# Reshaping an antibody interface with ZapA

The surface this antibody covers is helical and chemically mixed. One stretch presents arginines, a glutamate and a proline, while another runs from hydrophobic side chains into a group of acidic ones. It belongs to a cell division ZapA family protein from Pseudomonadota, and the binder is an Fv, the paired variable domains of a heavy and a light chain.

Target sequence: MANVTLTIGTRPFTVACRDGEEARLQQLGRMLDERWPGALRAAGNVPGERAMLFVALMLADALDEIQHRPPEGAAVSEPALARIADRLEALANALERDPVAG

Starting design: VH: EVQLVESGGGLVQPGGSLKLSCAASSFNFGSAAINWVRQAPGKGLEWVARINTKAKNYDTYYADSVKDRFTISRDDSKNTAYLQMNNLKTEDTAVYYCARQNTFINDYVDYWGQGTLVTVSS VL: QTVVTQEPSLTVSPGGTVTLTCGSSTGADLSGYDVNWVQQKPGQAPRGLIGSTFIRISGTPARFSGSLLGGKAALTLSGVQPEDEAEYYCLLLGSSYAVFGGGTKLTVL

Folding the sequences together gives this model.
């Protein structure tokens, strides 16, 4: 087991990982960190759980769109994926207006 | 995969008109803003116009060089954006690209079409 | 109207590191703006590389990174490959406008 420190914005996070997975975990941490400034703005410039939720939503949106791109010889329903994206946007809007006890 | 295909380019005389189309596929067209960008032969990229999403009231914006001559529009039911170009001038000669703008939380331009050539010449 | 300034040309050896910059002609701090980086190879359509100043667009190789440097936006290529020879445009993306820089021609020798 090894420990990797990920820096997201200005805050370090220490995460345990399997030996040999350190480089991959650093790469994933960069993906989070790249999105942090925009997520922080969307959360009203308040660092915390809500800003991290917006990072997660940006990554989920990117993943959802990749699933619209069929591999060679495959197809994915665009209307179904559009409904998922719309639901995620509605959730983000709801969290901004009326966050539950947190 | 995300695709944008421009069409409608061609040869036109000064003062003439053309309408360009940008046909989109493999993404939720209605959730993205669309930009037109042009490149004159041997020159750099120049932003031309943007049309926003339905959620943003389809707001439109134009570069000063084309304002009042060009009109951007979209038909979300056809996954297509348009650029109506009127009173064309020789300096409008360029390859015209459409480009998708992601508007979810962050704004950035990510996917580009292959372009359509507009030549304005007597 | 804001003029966006880029180095006209830069040269780098294969495997080297190069940083391209994108600044306002007025010297305005670009930390409050959404800056995009766009690659264009000769005879090809443009390709998005970096969005929102920092985000690698899907398919962008890990050797590309976006950052802020002294109030300018920066594109850093680490471990440059011969296929990175291209023109690189920065795009300043505002709510009602967009402005391209003049482009940097990157030569890999």
């Amino acid at each position: 087991m090894a420990n990797v420190t990920l820096t997201i914005g200005t805050r370090p996070f220490t995460v345990a990982c399997r030996d040999g997975e350190e480089a991959r975990l650093q790469q994933l941490g960069r993906m989070l960190d790249e999105r942090w400034p925009g997520a922080l703005r969307a959360a009203g410039n308040v660092p915390g759980e809500r800003a991290m939720l917006f990072v997660a939503l940006m990554l989920a949106d990117a993943l959802d769109e990749i699933q619209h791109r069929p591999p060679e010889g495959a197809a994915v329903s665009e209307p179904a994926l559009a409904r998922i994206a719309d639901r995620l946007e509605a959730l983000a809007n709801a969290l901004e207006r009326d966050p539950v006890a947190g | 995969e995300v695709q944008l295909v421009e069409s409608g380019g061609g040869l036109v005389q000064p003062g003439g008109s053309l309408k360009l189309s940008c046909a989109a596929s493999s993404f939720n067209f209605g959730s993205a803003a669309i930009n037109w960008v042009r490149q004159a032969p041997g020159k750099g990229l120049e932003w031309v116009a943007r049309i926003n999403t339905k959620a943003k009231n389809y707001d439109t914006y134009y570069a000063d060089s084309v304002k009042d001559r060009f009109t951007i529009s979209r038909d979300d039911s056809k996954n297509t954006a348009y650029l109506q170009m009127n009173n064309l001038k020789t300096e409008d000669t360029a390859v015209y690209y459409c480009a998708r703008q992601n508007t979810f939380i962050n704004d950035y331009v990510d996917y580009w079409g292959q372009g359509t050539l507009v030549t304005v010449s007597s | 109207q804001t003029v966006v300034t880029q180095e006209p040309s830069l040269t780098v050896s294969p495997g080297g590191t190069v940083t391209l910059t994108c600044g306002s002609s007025t010297g305005a701090d670009l930390s409050g703006y959404d800056v995009n980086w766009v690659q264009q190879k000769p005879g090809q359509a443009p390709r998005g590389l970096i969005g929102s100043t920092f985000i690698r667009i899907s398919g962008t190789p890990a050797r590309f990174s976006g950052s802020l440097l002294g109030g300018k936006a920066a594109l850093t290529l680490s471990g440059v490959q011969p296929e990175d020879e291209a023109e690189y445009y920065c795009l300043l993306l505002g709510s009602s406008y967009a402005v391209f820089g003049g482009g940097t021609k990157l030569t890999v020798l």

None of these antibodies has been made or assayed, and every structure and outcome here is a prediction. Binder residues carry the prefix H: or L: for the heavy or light chain, and target residues have no prefix. Numbering runs sequentially along each chain and follows no antibody scheme.

In the starting model, the third heavy-chain loop, CDR-H3, pairs H:R100 with E65, rests H:F104 against L57 and D61, and sets H:I105 against F54 and M58. On the light chain, L:D34 pairs with R41, while L:F54, L:I55 and L:R56 of CDR-L2 cover the area around E34. Each step makes one change to the working design, meaning the best design so far, and is judged against it.

## CDR-H3 and the surroundings of R41

Step 1 makes the change H:R100N in CDR-H3, and the modelled interface deteriorates sharply. The arginine forms a salt bridge with E65, whereas the asparagine variant cannot be placed on the target with confidence. Asparagine is neutral and much shorter, so the loss of both charge and reach is the likely cause.

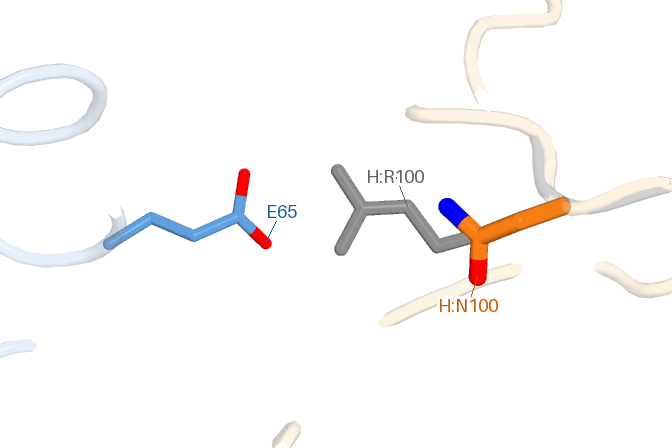
H:R100N beside target E65, with the variant laid onto the earlier pose and the old side chain in gray, the new one in orange and the target residue in blue. In every panel, a dashed line is a polar contact in that particular model; a bond that most other predictions lack is treated as absent in the text.

Step 2 tries L:S52D in CDR-L2, which scores far below the working design. The serine only grazes R41, and with aspartate the calculation finds no reliable binding arrangement. An acid near an arginine looks chemically reasonable, so the contacts do not explain this result.

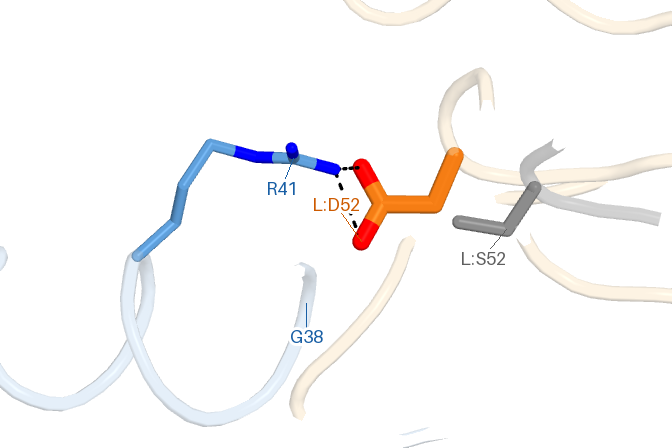
L:S52D with target G38 and R41.

In step 3, H:I105P in CDR-H3 gives a far poorer predicted binder. Isoleucine lies against the target's F54 and M58, a natural match of hydrophobic side chains, and no dependable complex emerges with proline. Proline reaches less far and restricts the backbone, so it may both uncover this patch and distort the loop.

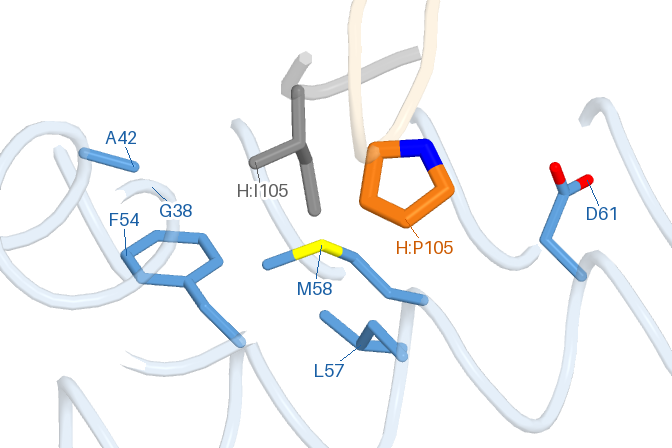
H:I105P, overlaid on the earlier pose, among target G38, A42, F54, L57, M58 and D61.

## The patches at R35 and L57

Step 4 introduces L:I55Q in CDR-L2, and the modelled interface improves. Isoleucine touches both E34 and R35, while glutamine rests on R35. Next door, L:F54 loses its contact with E34, but the framework residues L:A62 and L:F64 gain backbone hydrogen bonds to R30.

A polar, flexible side chain plausibly suits these charged surroundings better than a branched hydrocarbon, and it may let the framework settle against the target. Notice that the new bonds appear away from the changed residue. L:I55Q is carried forward.

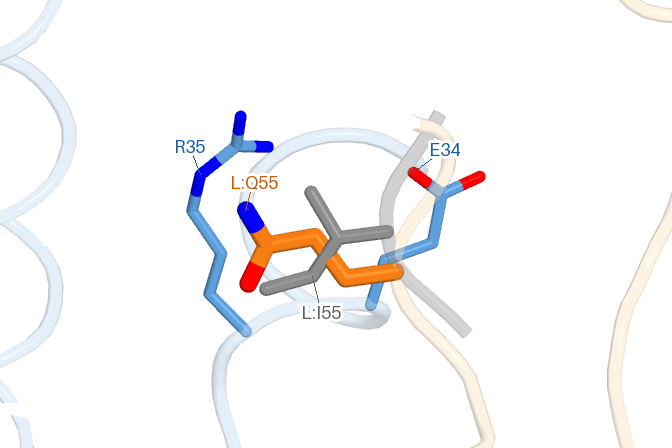
L:I55Q next to target E34 and R35.

Step 5, H:F104Y in CDR-H3, is strongly disfavored by the calculation. The phenylalanine ring lies against L57 and D61, and the tyrosine variant has no trustworthy placement. Tyrosine adds only a hydroxyl group, which suggests that this site has little tolerance for extra length or polarity.

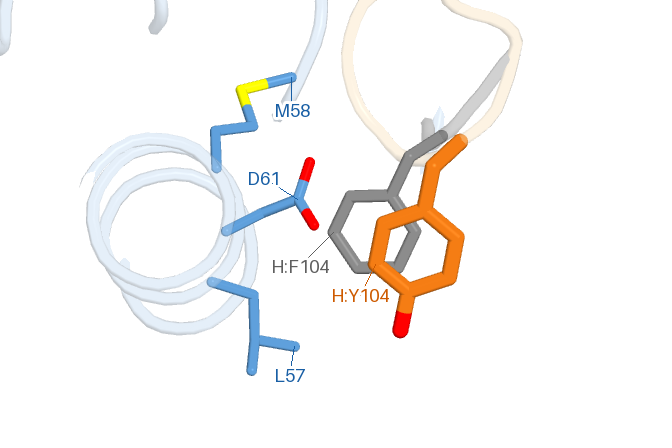
H:F104Y, overlaid on the earlier pose, with target L57, M58 and D61.

Step 6 returns to CDR-L2 with L:Q55N, and the result is far inferior by the score. Glutamine leans on R35, but with asparagine the position of the antibody becomes uncertain. The two share an amide group and differ by one methylene, so polarity alone is apparently not enough, and reach probably matters too.

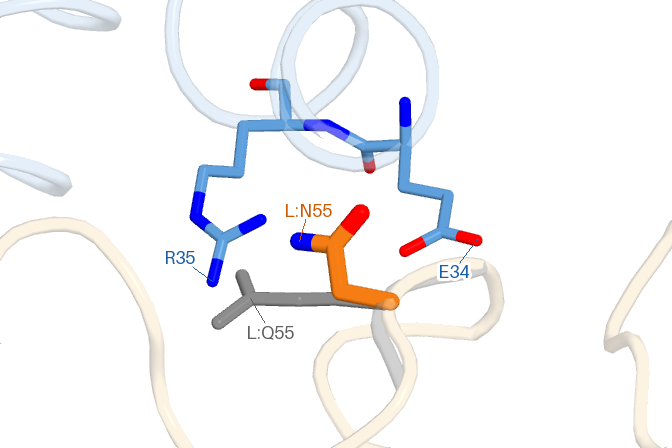
L:Q55N, overlaid on the earlier pose, near target E34 and R35.

## The charged stretch from R30 to R41

Step 7 places L:D34S in CDR-L1 and scores below the working design. The aspartate's salt bridge with R41 gives way to a marginal touch from serine, and the binder shifts. H:F104 leaves L57 and D61, H:I105 picks up L57, and H:N106 forms hydrogen bonds to D61 and the backbone of M58. L:R56 also ceases to sit close to the like-charged R30.

The new contacts do not make up the difference. In this design, the salt bridge to R41 seems to help hold the whole Fv in position, so L:D34 stays.

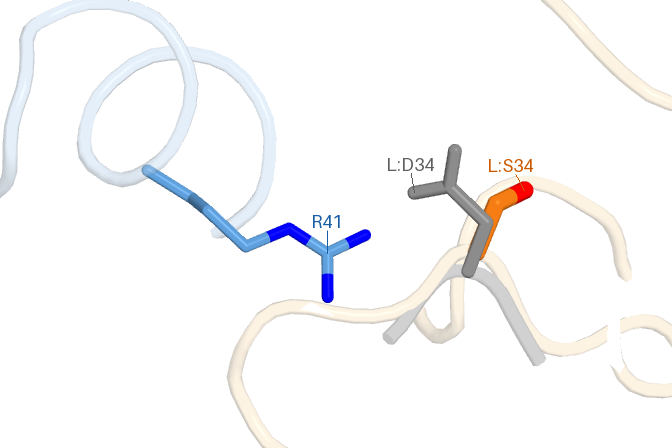
L:D34S beside target R41, with the old binder laid onto the new pose.

With L:Q55D in step 8, the modelled interface deteriorates greatly. This CDR-L2 glutamine contacts R35, yet offering that arginine an acid yields no credible complex. Aspartate is as short as asparagine, and its charge may also be repelled by the neighboring E34.

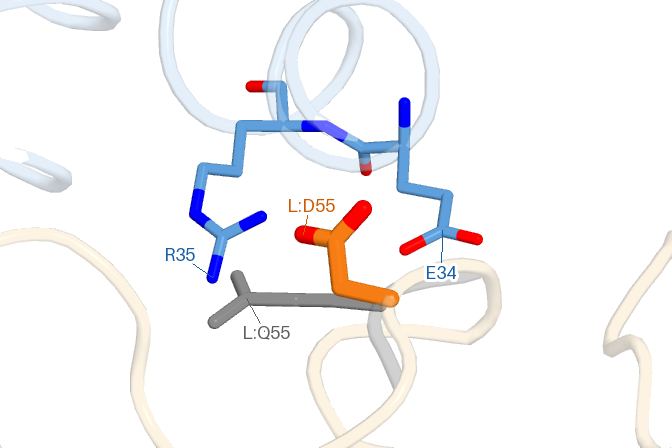
L:Q55D, overlaid on the earlier pose, with target E34 and R35.

Step 9 changes the next CDR-L2 residue, L:R56W, and produces a much poorer predicted binder. The arginine lies against R30 and E34, holding E34 through both a salt bridge and a backbone hydrogen bond. With tryptophan, the model settles on no convincing arrangement. A bulky neutral ring cannot replace the charge pair, which appears to be worth the cost of keeping an arginine near R30.

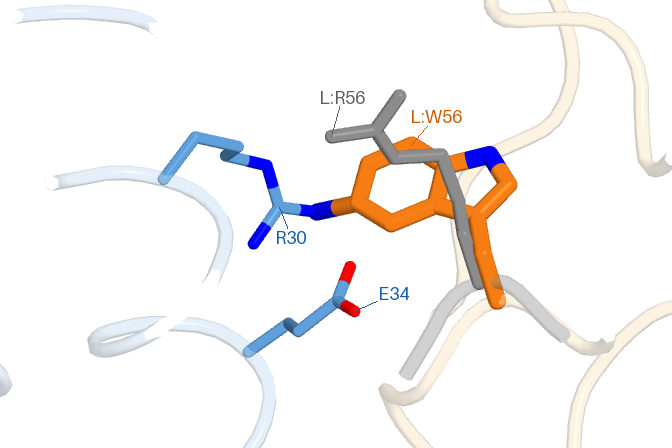
L:R56W with target R30 and E34.

## Contacts at L57, R41 and P37

Step 10 tries H:F104I in CDR-H3, which scores far below the working design. Phenylalanine covers L57 and D61, while the isoleucine variant cannot be positioned reliably. Isoleucine is still hydrophobic, but it is shorter and branches near the backbone. Together with the tyrosine result, this points to a need for phenylalanine's particular shape.

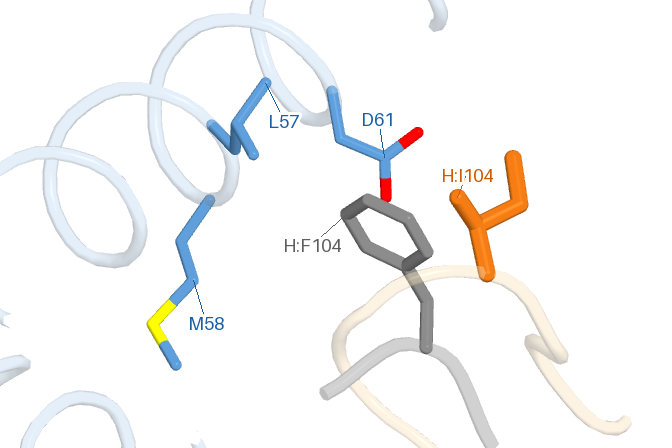
H:F104I among target L57, M58 and D61.

Step 11 applies L:S52D in CDR-L2 to the present working design, and the calculation strongly favors it. Where serine hardly reaches R41, aspartate forms a salt bridge with it, and L:D34 loses its own bridge to that arginine. R41 thus changes partners, perhaps because the new acid meets it with better geometry.

The same change scores far below the working design in step 2, and the only sequence difference between the two backgrounds is L:I55Q. The glutamine may seat the loop so that the aspartate can be used. A change rejected in one background can therefore deserve another look after a neighbor changes. L:S52D joins L:I55Q in the working design.

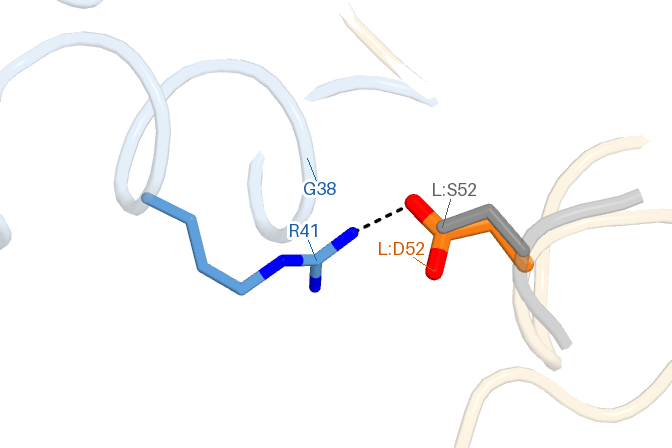
L:S52D alongside target G38 and R41.

Step 12, L:F54Y in CDR-L2, scores about level with the working design. Either ring rests on P37, in keeping with the common pairing of aromatic faces with proline. The added hydroxyl seems to matter little here, in contrast to the same substitution at H:F104. The working design keeps L:F54.

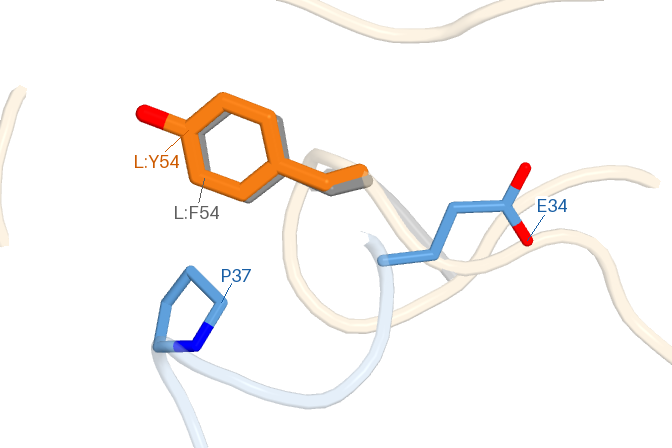
L:F54Y near target E34 and P37.

## The heavy chain along D61, D64 and E65

Step 13 makes the change H:F27Y in CDR-H1, giving a better predicted binder. Phenylalanine only brushes E65. Tyrosine forms a hydrogen bond to D64 and lies against E65 and H68, while the adjacent H:N28 gains a hydrogen bond to E65.

A carboxylate is a good acceptor for a tyrosine hydroxyl, and that bond probably helps draw the loop against the helix. The same added hydroxyl has now been disfavored, neutral and favored at different sites. H:F27Y is carried forward.

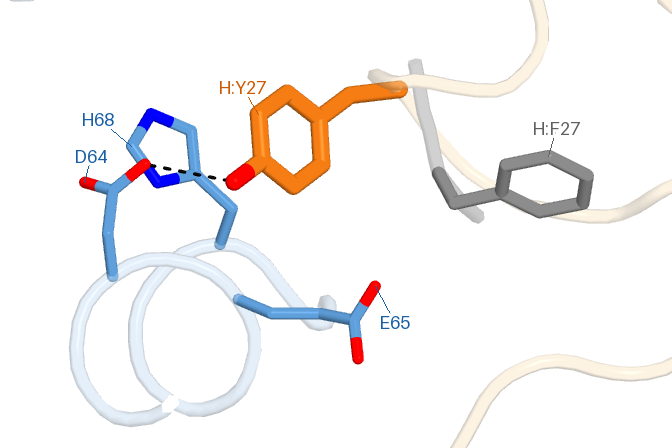
H:F27Y with target D64, E65 and H68.

In step 14, H:F104R in CDR-H3 is far inferior by the score. Arginine keeps contact with D61 and forms salt bridges with D61 and D64, but the phenylalanine's contact with L57 is gone and the antibody adopts a different pose. As with the other replacements here, the fit of the plain aromatic ring seems hard to match, even by a side chain that complements the nearby charges.

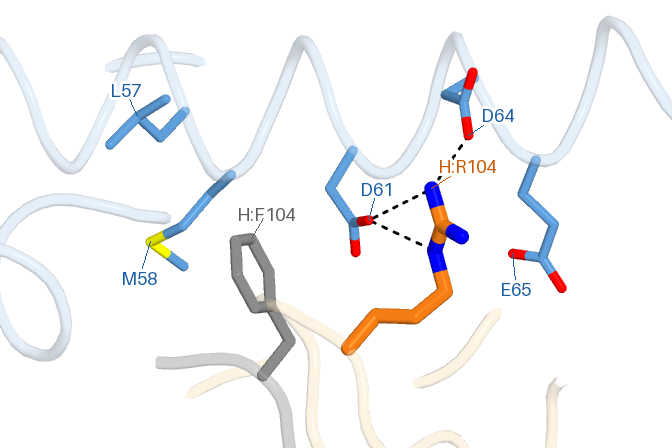
H:F104R among target L57, M58, D61, D64 and E65.

## CDR-L2 over E34, R35 and P37

Step 15 repeats L:Q55N in the current background, and it scores far below the working design. By now the glutamine touches E34 as well as R35, and the asparagine variant again lacks a dependable placement. Adding L:S52D and H:F27Y has not made the shorter amide acceptable, which supports the idea that length matters here.

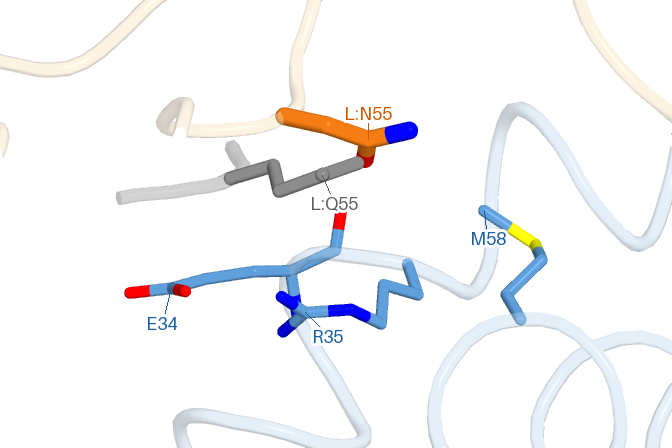
L:Q55N, overlaid on the earlier pose, with target E34, R35 and M58.

Step 16 introduces L:F54D in CDR-L2, and the modelled interface deteriorates sharply. The ring's contact with P37 is exchanged for a salt bridge to R41, and the binder shifts. H:I105 gains contact with L57, and H:N106 moves from M58 to G38, hydrogen bonding to its backbone. Meanwhile H:N28 loses its bond to E65 and L:Q55 parts from E34.

Because R41 already has a partner in L:D52, another acid probably adds too little to pay for removing the ring from P37. L:F54 is retained.

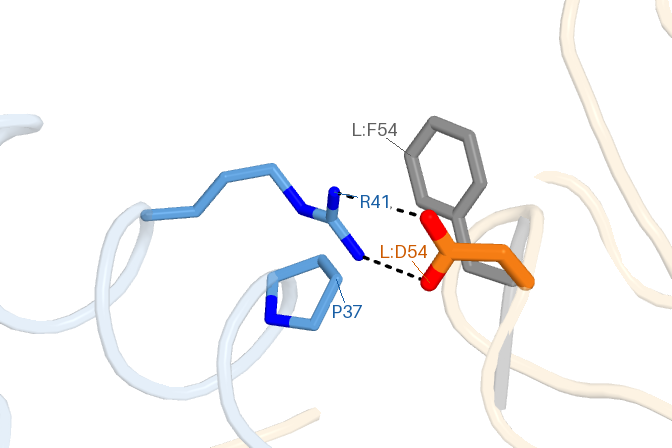
L:F54D with target P37 and R41, the old binder laid onto the new pose.

## The interface as a whole

The best design of the series is the one reached in step 13, carrying L:I55Q, L:S52D and H:F27Y. It is a far better predicted binder than the start, and its interface is modelled with confidence.

Final design: VH: EVQLVESGGGLVQPGGSLKLSCAASSYNFGSAAINWVRQAPGKGLEWVARINTKAKNYDTYYADSVKDRFTISRDDSKNTAYLQMNNLKTEDTAVYYCARQNTFINDYVDYWGQGTLVTVSS VL: QTVVTQEPSLTVSPGGTVTLTCGSSTGADLSGYDVNWVQQKPGQAPRGLIGDTFQRISGTPARFSGSLLGGKAALTLSGVQPEDEAEYYCLLLGSSYAVFGGGTKLTVL

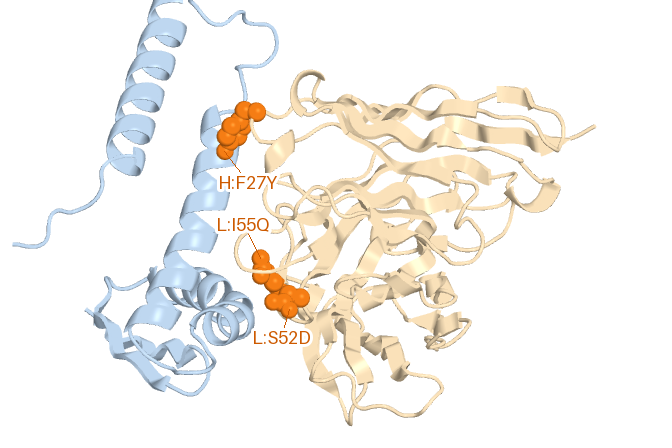
The whole final complex, with the target in pale blue, the binder in pale orange and the side chains that differ from the start as orange spheres.

On the heavy chain, the predictions favor closely fitting hydrophobic side chains beside polar contacts to the acidic stretch. Phenylalanine at H:104 covers L57 and D61, isoleucine at H:105 covers the target's F54 and M58, and H:N106 also rests on M58. Arginine at H:100 supplies a long, positive partner for E65. Tyrosine at H:27 offers a hydrogen bond for D64 and a ring for E65 and H68, with H:N28 bonding to E65 alongside.

On the light chain, they favor an acid at L:52 to meet R41, provided glutamine occupies L:55 against E34 and R35. L:54 suits an aromatic ring over P37, either phenylalanine or tyrosine. Arginine at L:56 pairs with E34, and the backbone of L:A62 and L:F64 holds R30. L:D34 remains, although its replacement is examined only before L:D52 takes over R41.

The calculation disfavors proline at H:105, the shorter asparagine or aspartate at L:55, and the neutral replacements tried for H:R100 and L:R56. It also disfavors even close relatives of phenylalanine at H:104. Trading a well-seated ring for a salt bridge, at either H:104 or L:54, moves the binder and gives a much poorer predicted interface. On this surface, new polar side chains are favored where they add a partner for the target while leaving the main hydrophobic contacts in place.